The target is an ACT domain-containing protein from Streptosporangiales, and the binder is a nanobody. Residues are numbered sequentially along each chain shown.

Target sequence: MLAGRLDVAARLERRARSVRGRPGVTVPPPRVMILADASRTATVIEVRAHDRPGLLWRVGQALGSCGLQVRAAQVDTLGAEAVDVFYVVDEEGLPLEDPAALAAVREEVLAALR

Starting nanobody: QVQLQESGGGLVQAGGSLRLSCAVSGSSISSYTMGWYRQAPGKQREFVASIDRDGYILYRDSVKGRFTISRDNAKNTVYLQMNSLKPEDTAVYYCNARLRNPARPGSFKHYWGQGTQVTVSS

Modelled complex:
């Protein structure tokens, strides 16, 4: 499955480069969203960013710097973009409820993706 | 060097509206997460609302649907429109500018205004 996708992607990428005339693939800026009400037991964070090696580790490091633990992650890809959903809890195993802390977490994850 | 000046506070009856403004000097707000906090007598300062550099907004649950934060980067000003005010909204309201410290993840620089009193009578 991955090998077949890479062959198709390579053909599409060559065509896109010839049509657009730019030096690389254009990917939207990273986006980080807090998905309110998506879970009763965890804080849910959706990340959309250019899919690249080490992405999950970089996000995990940012979350850890904020005192959060990843309970689960759903990892997916839409074209060249990673779409990852993280279920995180604080050190007591509870969702993060403080909006100021949520804003800070979002900022740290965004910085890790830039 | 960064200075924040709140205005627009005052006395208002329950159900009324006020619009707070925070004028910032000494730096452009375009790179900051701007926010409002409040502190009632005998209570800890609490978060009210924030708006980041990209326009992403968070509210304290008790003010959702009643308060609206906005920013005008061209005027270097942040606003808090407060509608349907309740006596429990009585507090000193503080403007906050927050800047991430890239050298120390998880750390932020905070700048605070002097505060503006909002009093909501029943």
């Amino acid at each position: 499955m991955l090998a077949g996708r890479l062959d198709v992607a390579a053909r599409l990428e060559r065509r896109a480069r010839s049509v657009r005339g730019r030096p690389g693939v254009t990917v939207p800026p990273p986006r980080v969203m807090i998905l309110a009400d998506a879970s009763r037991t965890a804080t849910v964070i959706e990340v959309r960013a250019h899919d690249r090696p080490g992405l999950l580790w970089r996000v995990g490091q940012a979350l850890g710097s904020c005192g959060l633990q990843v309970r689960a992650a759903q990892v997916d890809t839409l074209g060249a973009e990673a779409v990852d959903v993280f279920y995180v809890v604080d050190e007591e195993g509870l969702p993060l409820e403080d909006p100021a802390a949520l804003a800070a977490v979002r900022e740290e994850v965004l910085a890790a993706l830039r | 060097q960064v200075q924040l000046q709140e205005s627009g506070g005052g006395l208002v009856q329950a159900g009324g509206s006020l619009r707070l403004s925070c004028a910032v000097s000494g730096s452009s707000i375009s790179s900051y997460t701007m926010g409002w906090y409040r502190q009632a007598p005998g209570k800890q300062r609490e978060f009210v609302a924030s708006i980041d550099r990209d326009g992403y907004i968070l509210y304290r649950d008790s003010v959702k649907g009643r308060f609206t934060i906005s920013r005008d980067n061209a005027k270097n000003t942040v606003y808090l429109q407060m509608n349907s005010l309740k006596p429990e909204d009585t507090a000193v309201y503080y403007c906050n500018a927050r800047l991430r410290n890239p050298a120390r993840p998880g750390s932020f620089k905070h700048y605070w205004g002097q505060g503006t009193q909002v009093t909501v009578s029943s």

Every structure here, and every change in binding, is the output of a computational model; none of it has been observed in an experiment.

The first step applies R98K to the template, the name used here for the best design so far. Arg98 sits in the binder's CDR3, where it forms a salt bridge with the target's Glu107. Consequence of R98K: sharply weakened binding, by prediction, so the template is unchanged. The model finds no reliable placement for the variant. Lysine keeps the positive charge, so charge alone cannot explain the loss; the different shape of its side chain may matter.

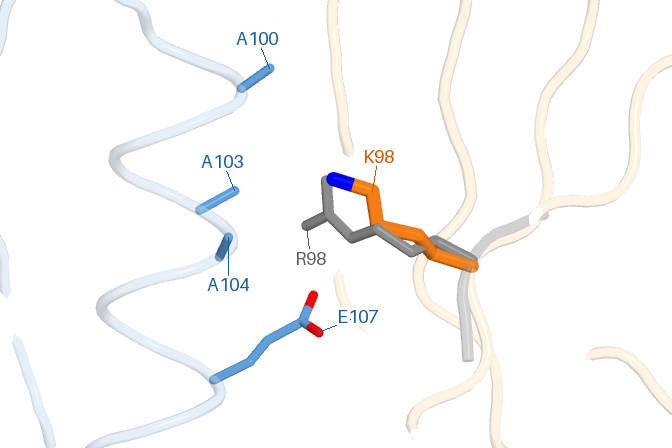
R98K, with the old side chain in gray, the new one in orange and the target's Ala100, Ala103, Ala104 and Glu107 in blue, the variant being laid onto the earlier design's pose. In every panel, a dashed line is a polar contact in that particular model; the description keeps to bonds found in a majority of the models.

The next step makes two edits in CDR3, L99Q and H110D. Neither Leu99 nor His110 has a steady contact with the target. Adding L99Q and H110D to the binder should make binding tighter, according to the model, and both edits enter the template. The new side chains make no steady target contact either, and Arg98 even loses its salt bridge with the target's Glu107. The contacts therefore don't explain the gain, and the two edits can't be separated.

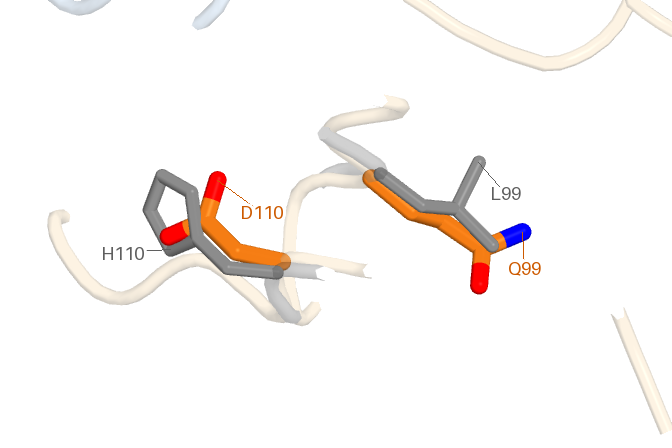
L99Q and H110D, with no target residue close enough to be drawn.

R98V returns to position 98. In the current template, Arg98 only grazes the target's Ala100 and Ala104. R98V appears strongly detrimental to predicted binding, and the template stays as it is. The model no longer settles on a trustworthy pose. Valine is smaller and uncharged, but since Arg98 was making so little contact, the interface doesn't show why the loss is so large.

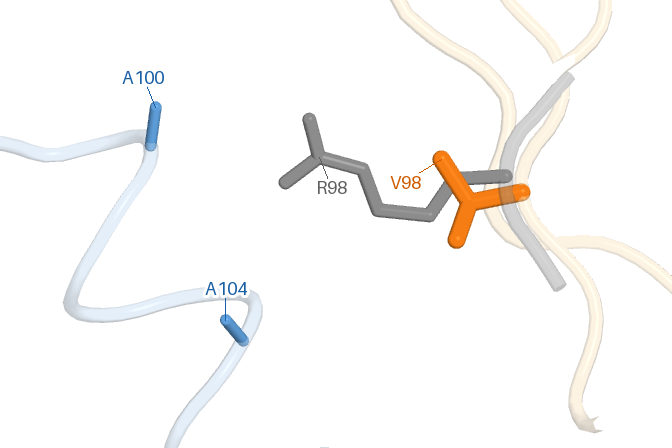
R98V beside the target's Ala100 and Ala104, with the variant laid onto the earlier design's pose.

Now two more CDR3 positions change together, R100E and G106P. Arg100 forms a salt bridge with the target's Glu108 and packs against Glu108 and Ala111; Gly106 hydrogen-bonds to Glu108 through its own backbone. With both edits tried at once, binding to the target drops steeply, per model, and neither is kept. No dependable pose emerges. One likely problem is that a glutamate at 100 would put a negative charge where the target is already negative, though the share owed to G106P is unknown.

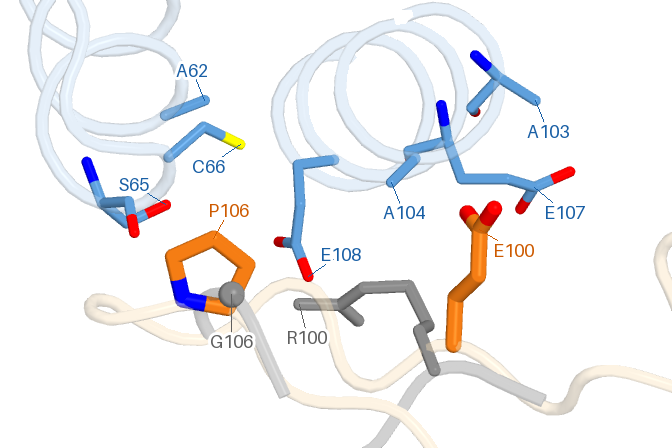
R100E and G106P near the target's Ser65, Ala104, Glu107 and Glu108, with the variant laid onto the earlier design's pose.

The following step pairs D54G in CDR2 with R100L in CDR3. Asp54 lightly touches the target's Leu110, while Arg100 still has its salt bridge with Glu108 and its packing on Glu108 and Ala111. The D54G, R100L variant will lose a great deal of affinity for the target, the model predicts, so the template stands. Its placement is too uncertain to read contacts from. Leucine can't form a salt bridge, which may contribute, but the two edits are not isolated.

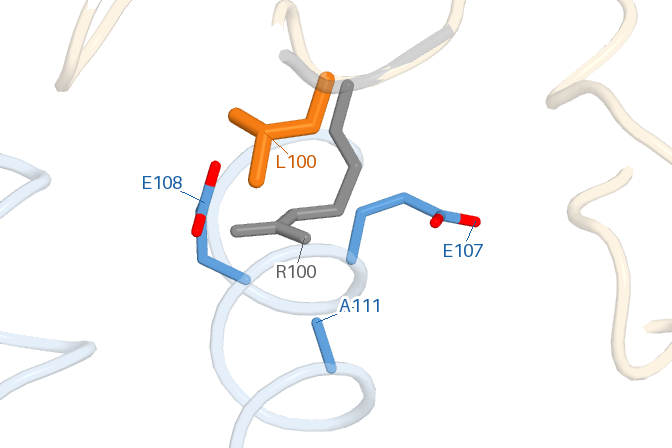
R100L near the target's Glu107, Glu108 and Ala111, with the variant laid onto the earlier design's pose.

I29V is a small trim in CDR1: isoleucine and valine are both greasy, and valine is one carbon shorter. Ile29 has no steady target contact. The I29V variant has been scored against the template, and its predicted binding was judged better, so Val29 is carried forward. Val29 doesn't touch the target either, and nearby Thr33 loses its hydrogen bond to the target's Glu107. Nothing at the interface accounts for the improvement.

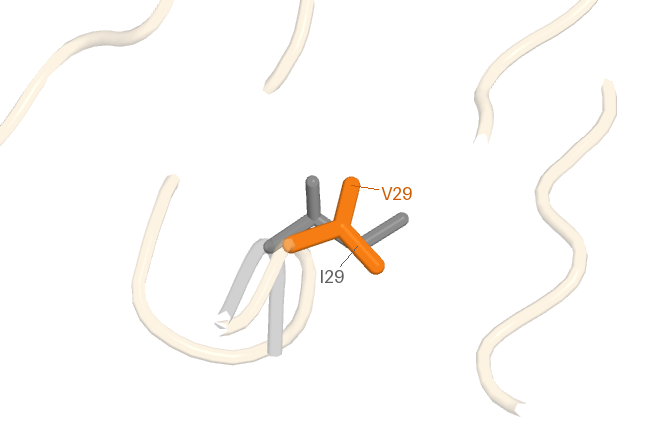
I29V, with no target residue close enough to be drawn.

Next come R53N in CDR2 and G106Q in CDR3. Arg53 forms a salt bridge with the target's Glu107 but also sits near Arg114, a like charge. Gly106 keeps its backbone hydrogen bond to Glu108. Consequence of R53N with G106Q: greatly weakened binding, as modelled, and the template is retained. The pose can't be trusted. Asparagine gives up the positive charge that pairs with Glu107, a possible cost, but G106Q may be equally to blame.

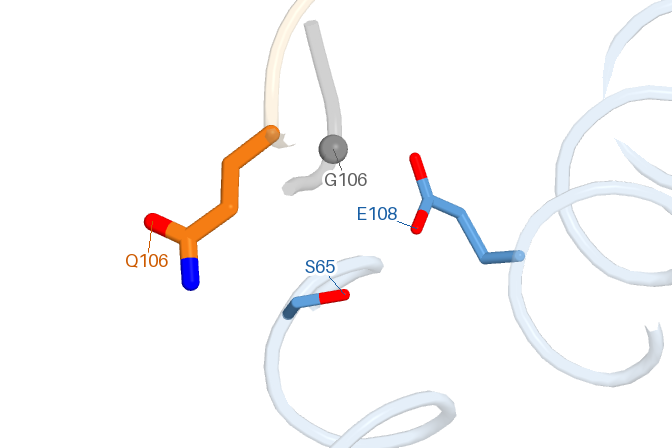
G106Q near the target's Ser65 and Glu108, with the variant laid onto the earlier design's pose.

Position 53 changes again, this time as R53S, together with L58F, also in CDR2. Arg53 has the contacts just described, and Leu58 packs on the target's Leu102 and Ala103. Adding R53S and L58F to the binder should make binding tighter, by the model's estimate, and both join the template. Ser53 hydrogen-bonds to Glu107 through both backbone and side chain, and no longer places a positive charge by Arg114. Phe58 reaches further than leucine did, packing on Ile34, Pro99, Leu102, Ala103 and Arg106. Thr33 also regains its hydrogen bond to Glu107. The larger nonpolar surface of phenylalanine probably helps, although the edits arrive together.

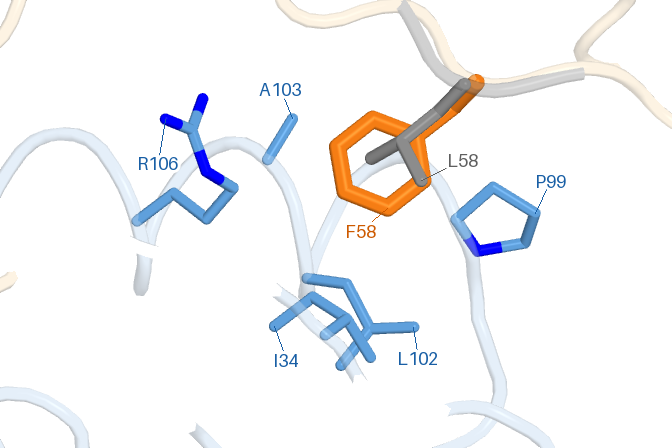
L58F among the target's Ile34, Pro99, Leu102, Ala103 and Arg106.

D54Y and R100D are the next pair. Asp54 now forms a salt bridge with the target's Arg106 and packs on Leu110, though it lies near the like-charged Glu107. Arg100 pairs with Glu108 and packs on Ala111. D54Y with R100D appears highly detrimental to predicted binding, and the template holds. The binder lands in a different pose, where Tyr54 packs on the target's Pro53 and Asp100 pairs with Arg58. Each edit removes a charge that had an opposite partner, which may be why the original site is abandoned.

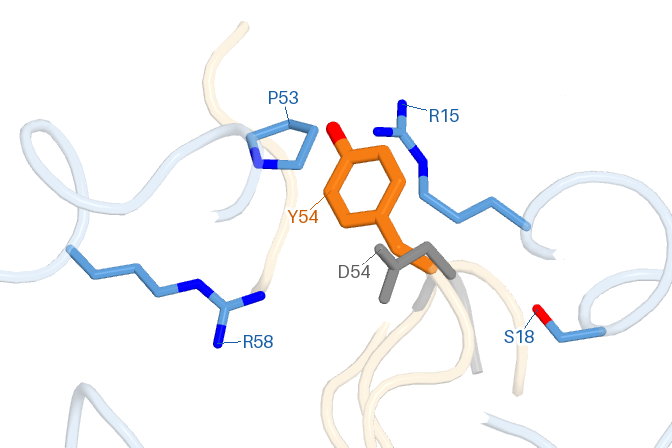
D54Y near the target's Arg15, Ser18, Pro53 and Arg58, with the old binder laid onto the new pose.

D110N tests one of the earlier CDR3 edits by removing its charge. Asp110 has no steady target contact. With D110N tried, binding to the target holds about steady, per model, and the template keeps Asp110. Asn110 doesn't touch the target either. Elsewhere, Arg98 recovers its salt bridge with Glu107, while Ser53 loses its hydrogen bonds to that same residue. These shifts may roughly cancel.

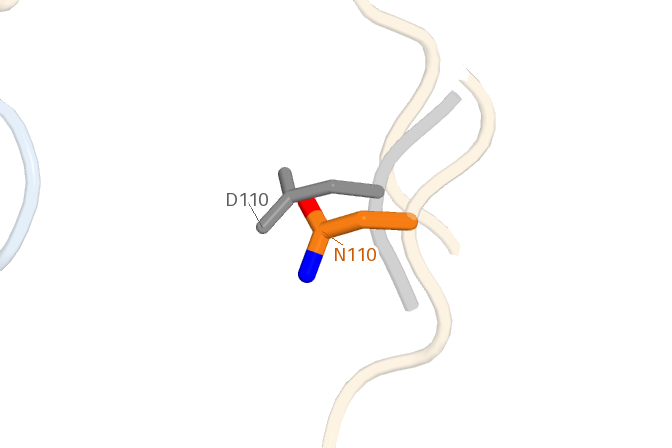
D110N, with no target residue close enough to be drawn.

R100F changes position 100 alone. Arg100 forms its salt bridge with the target's Glu108 and packs on Ala111. The R100F variant will lose much of its affinity for the target, the model predicts, and arginine stays. Phe100 does pack on Glu107 and Glu108, and Ser53 shifts one hydrogen bond to Arg114. An aromatic ring, however, can't neutralize Glu108's charge, the likeliest reason for the loss.

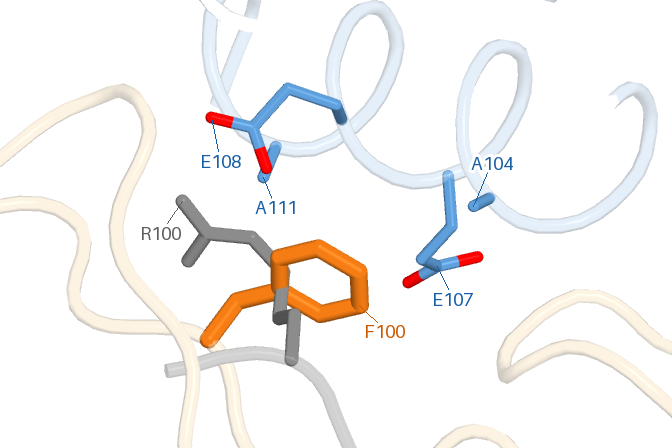
R100F near the target's Ala104, Glu107, Glu108 and Ala111.

Y56W in CDR2 is combined with R100Y. Tyr56 packs on the target's Met33 and Arg106, and its side chain hydrogen-bonds to the backbone of Ile34; Arg100 is as before. The Y56W, R100Y variant has been scored against the template, and its predicted binding was judged much worse, so neither edit survives. No firm pose results. Tyrosine at 100 is neutral, so the salt bridge would be lost, but Y56W may add its own cost.

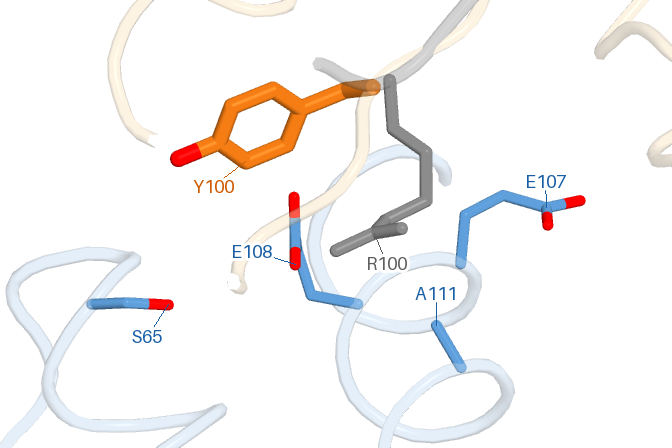
R100Y near the target's Ser65, Glu107, Glu108 and Ala111, with the variant laid onto the earlier design's pose.

This step joins T33S in CDR1 to F58L in CDR2. Thr33 hydrogen-bonds to the target's Glu107, and Phe58 has its broad packing on Ile34, Pro99, Leu102, Ala103 and Arg106. Consequence of T33S with F58L: severely weakened binding, by prediction, leaving the template in place. Ser33 packs on Glu107 without the hydrogen bond, and Leu58 reaches only Leu102 and Ala103. The smaller nonpolar contact at 58 is a plausible cause, but not an isolated one.

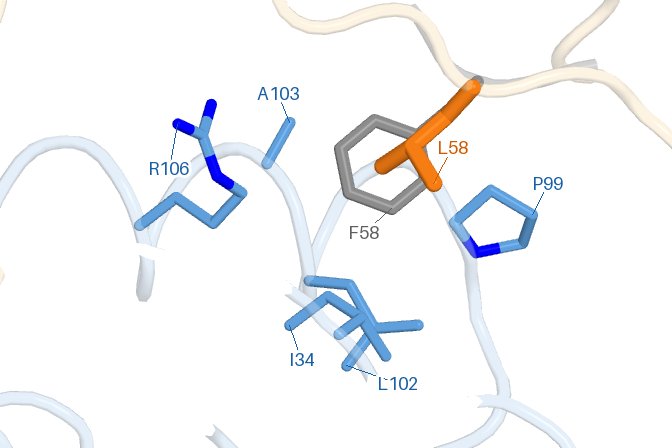
F58L among the target's Ile34, Pro99, Leu102, Ala103 and Arg106.

S53R and Y56A both fall in CDR2. Ser53 makes two hydrogen bonds to the target's Glu107, and Tyr56 has its packing and its hydrogen bond to Ile34's backbone. Adding S53R and Y56A to the binder should make binding weaker, per model, and the template keeps Ser53 and Tyr56. Arg53 makes no bond to Glu107 and sits near the like-charged Arg114, while Ala56 touches only Arg106. Both positions lose contacts, so the blame can't be divided.

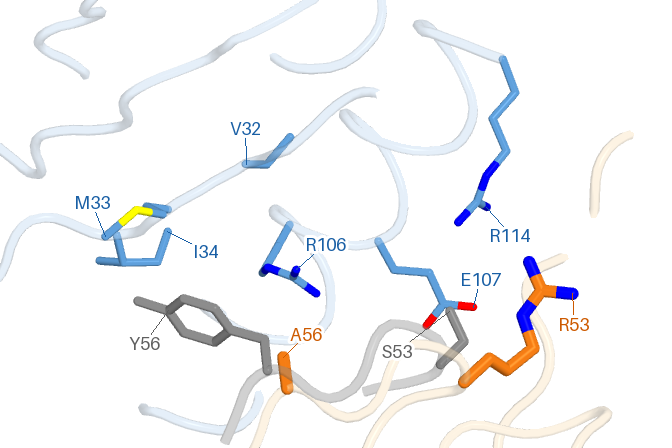
S53R and Y56A near the target's Met33, Ile34, Arg106, Glu107 and Arg114.

D52I replaces a charged CDR2 residue with a greasy one. Asp52 forms a salt bridge with the target's Arg106 and packs on Glu107, despite the like charge there. D52I appears strongly detrimental to predicted binding, so Asp52 remains. Ile52 packs on Ala103 and Glu107, and Tyr56 loses its hydrogen bond to Ile34. Losing the negative charge opposite Arg106 is the probable cause.

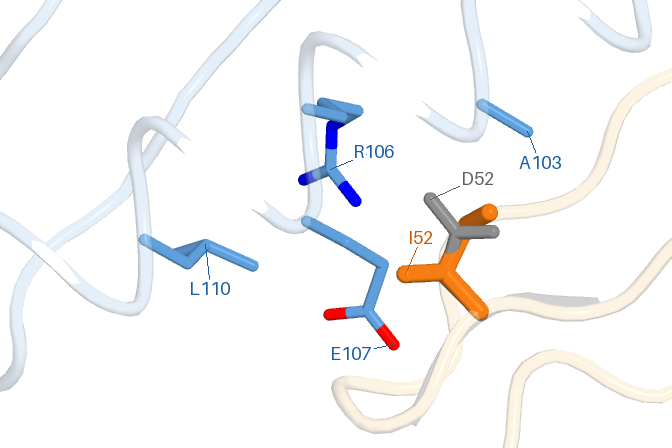
D52I near the target's Ala103, Arg106, Glu107 and Leu110.

Y56F removes just one hydroxyl group. Tyr56 packs on the target's Met33 and Arg106 and hydrogen-bonds to Ile34's backbone. With Y56F tried, binding to the target drops markedly, per model, and tyrosine stays. Phe56 keeps the packing on both residues but has no hydroxyl for the hydrogen bond, which points to that bond as the important part.

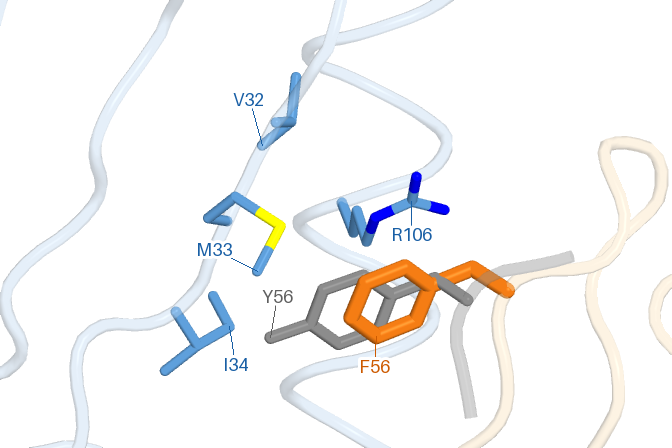
Y56F near the target's Val32, Met33, Ile34 and Arg106.

R98N comes back to CDR3, where Arg98 has only a faint contact with the target's Ala100. The R98N variant will lose much affinity for the target, the model predicts, and Arg98 is kept. The pose is again unreliable. Asparagine is shorter and uncharged, yet so slight a contact doesn't explain so large a loss.

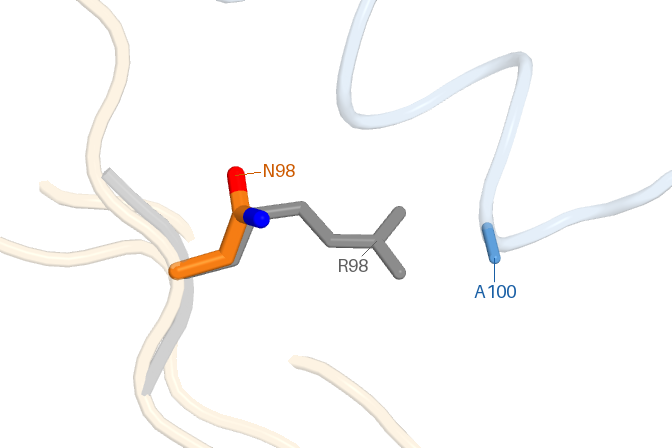
R98N beside the target's Ala100, with the variant laid onto the earlier design's pose.

S50R and F58Y are paired in CDR2. Ser50 brushes the target's Ala103, and Phe58 keeps its broad packing. The S50R, F58Y variant has been scored against the template, and its predicted binding was judged far worse; the template is unchanged. No clear pose forms. A bulky, charged arginine may fit poorly beside small Ala103, but F58Y could also contribute.

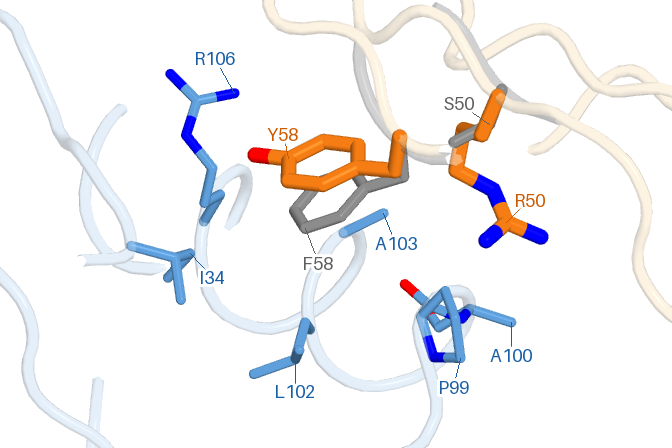
S50R and F58Y near the target's Ile34, Pro99, Leu102, Ala103 and Arg106, with the variant laid onto the earlier design's pose.

Y56Q and R100I are made together. Tyr56 has its packing and its hydrogen bond to Ile34's backbone, and Arg100 its salt bridge with the target's Glu108. Consequence of Y56Q with R100I: heavily weakened binding, as modelled, so both original residues stay. The model offers no dependable pose. Isoleucine can't pair with Glu108, and glutamine lacks an aromatic ring; either change could hurt.

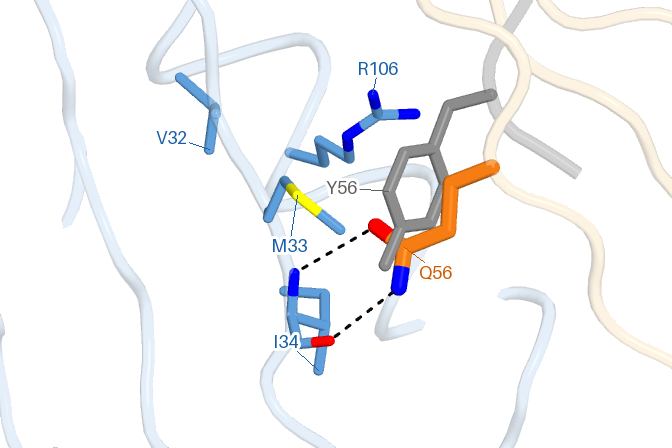
Y56Q near the target's Val32, Met33, Ile34 and Arg106.

The best design is thus the one carrying I29V, R53S, L58F, L99Q and H110D, predicted to bind far better than the starting nanobody.

Final nanobody: QVQLQESGGGLVQAGGSLRLSCAVSGSSVSSYTMGWYRQAPGKQREFVASIDSDGYIFYRDSVKGRFTISRDNAKNTVYLQMNSLKPEDTAVYYCNARQRNPARPGSFKDYWGQGTQVTVSS

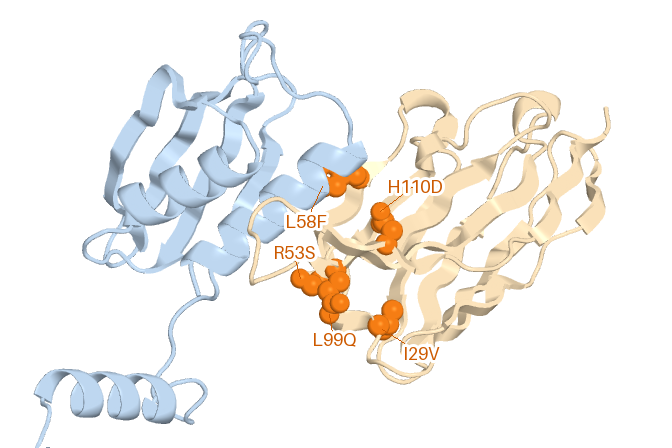
The whole final complex, with the target in pale blue, the binder in pale orange and the side chains that differ from the start as orange spheres.

What this target wants, as far as the predictions favor anything, is a binder that matches its charges and covers its greasy patch. The clearest lessons come from single edits. Position 100 should keep an arginine facing Glu108, since even a well-packed phenylalanine is predicted to be much worse. Position 52 favors an acid facing Arg106. Position 56 favors tyrosine, whose ring packs on Met33 and Arg106 while its hydroxyl reaches Ile34's backbone. Arg98 also seems worth keeping: lysine, valine and asparagine all fare badly, though its contacts don't say why.

Other lessons are more tentative because edits came together. Phenylalanine looks best at 58, over Pro99, Leu102 and Ala103, and serine suits 53, where it can hydrogen-bond to Glu107. Thr33, Asp54 and Gly106 are best left alone, as every variant touching them is predicted to do much worse, always alongside a second edit. Away from the contacts, Val29 is favored, as is the pair Gln99 and Asp110, although asparagine does about as well at 110. Above all, avoid placing acids or neutral side chains opposite Glu108, or giving up the acid that faces Arg106.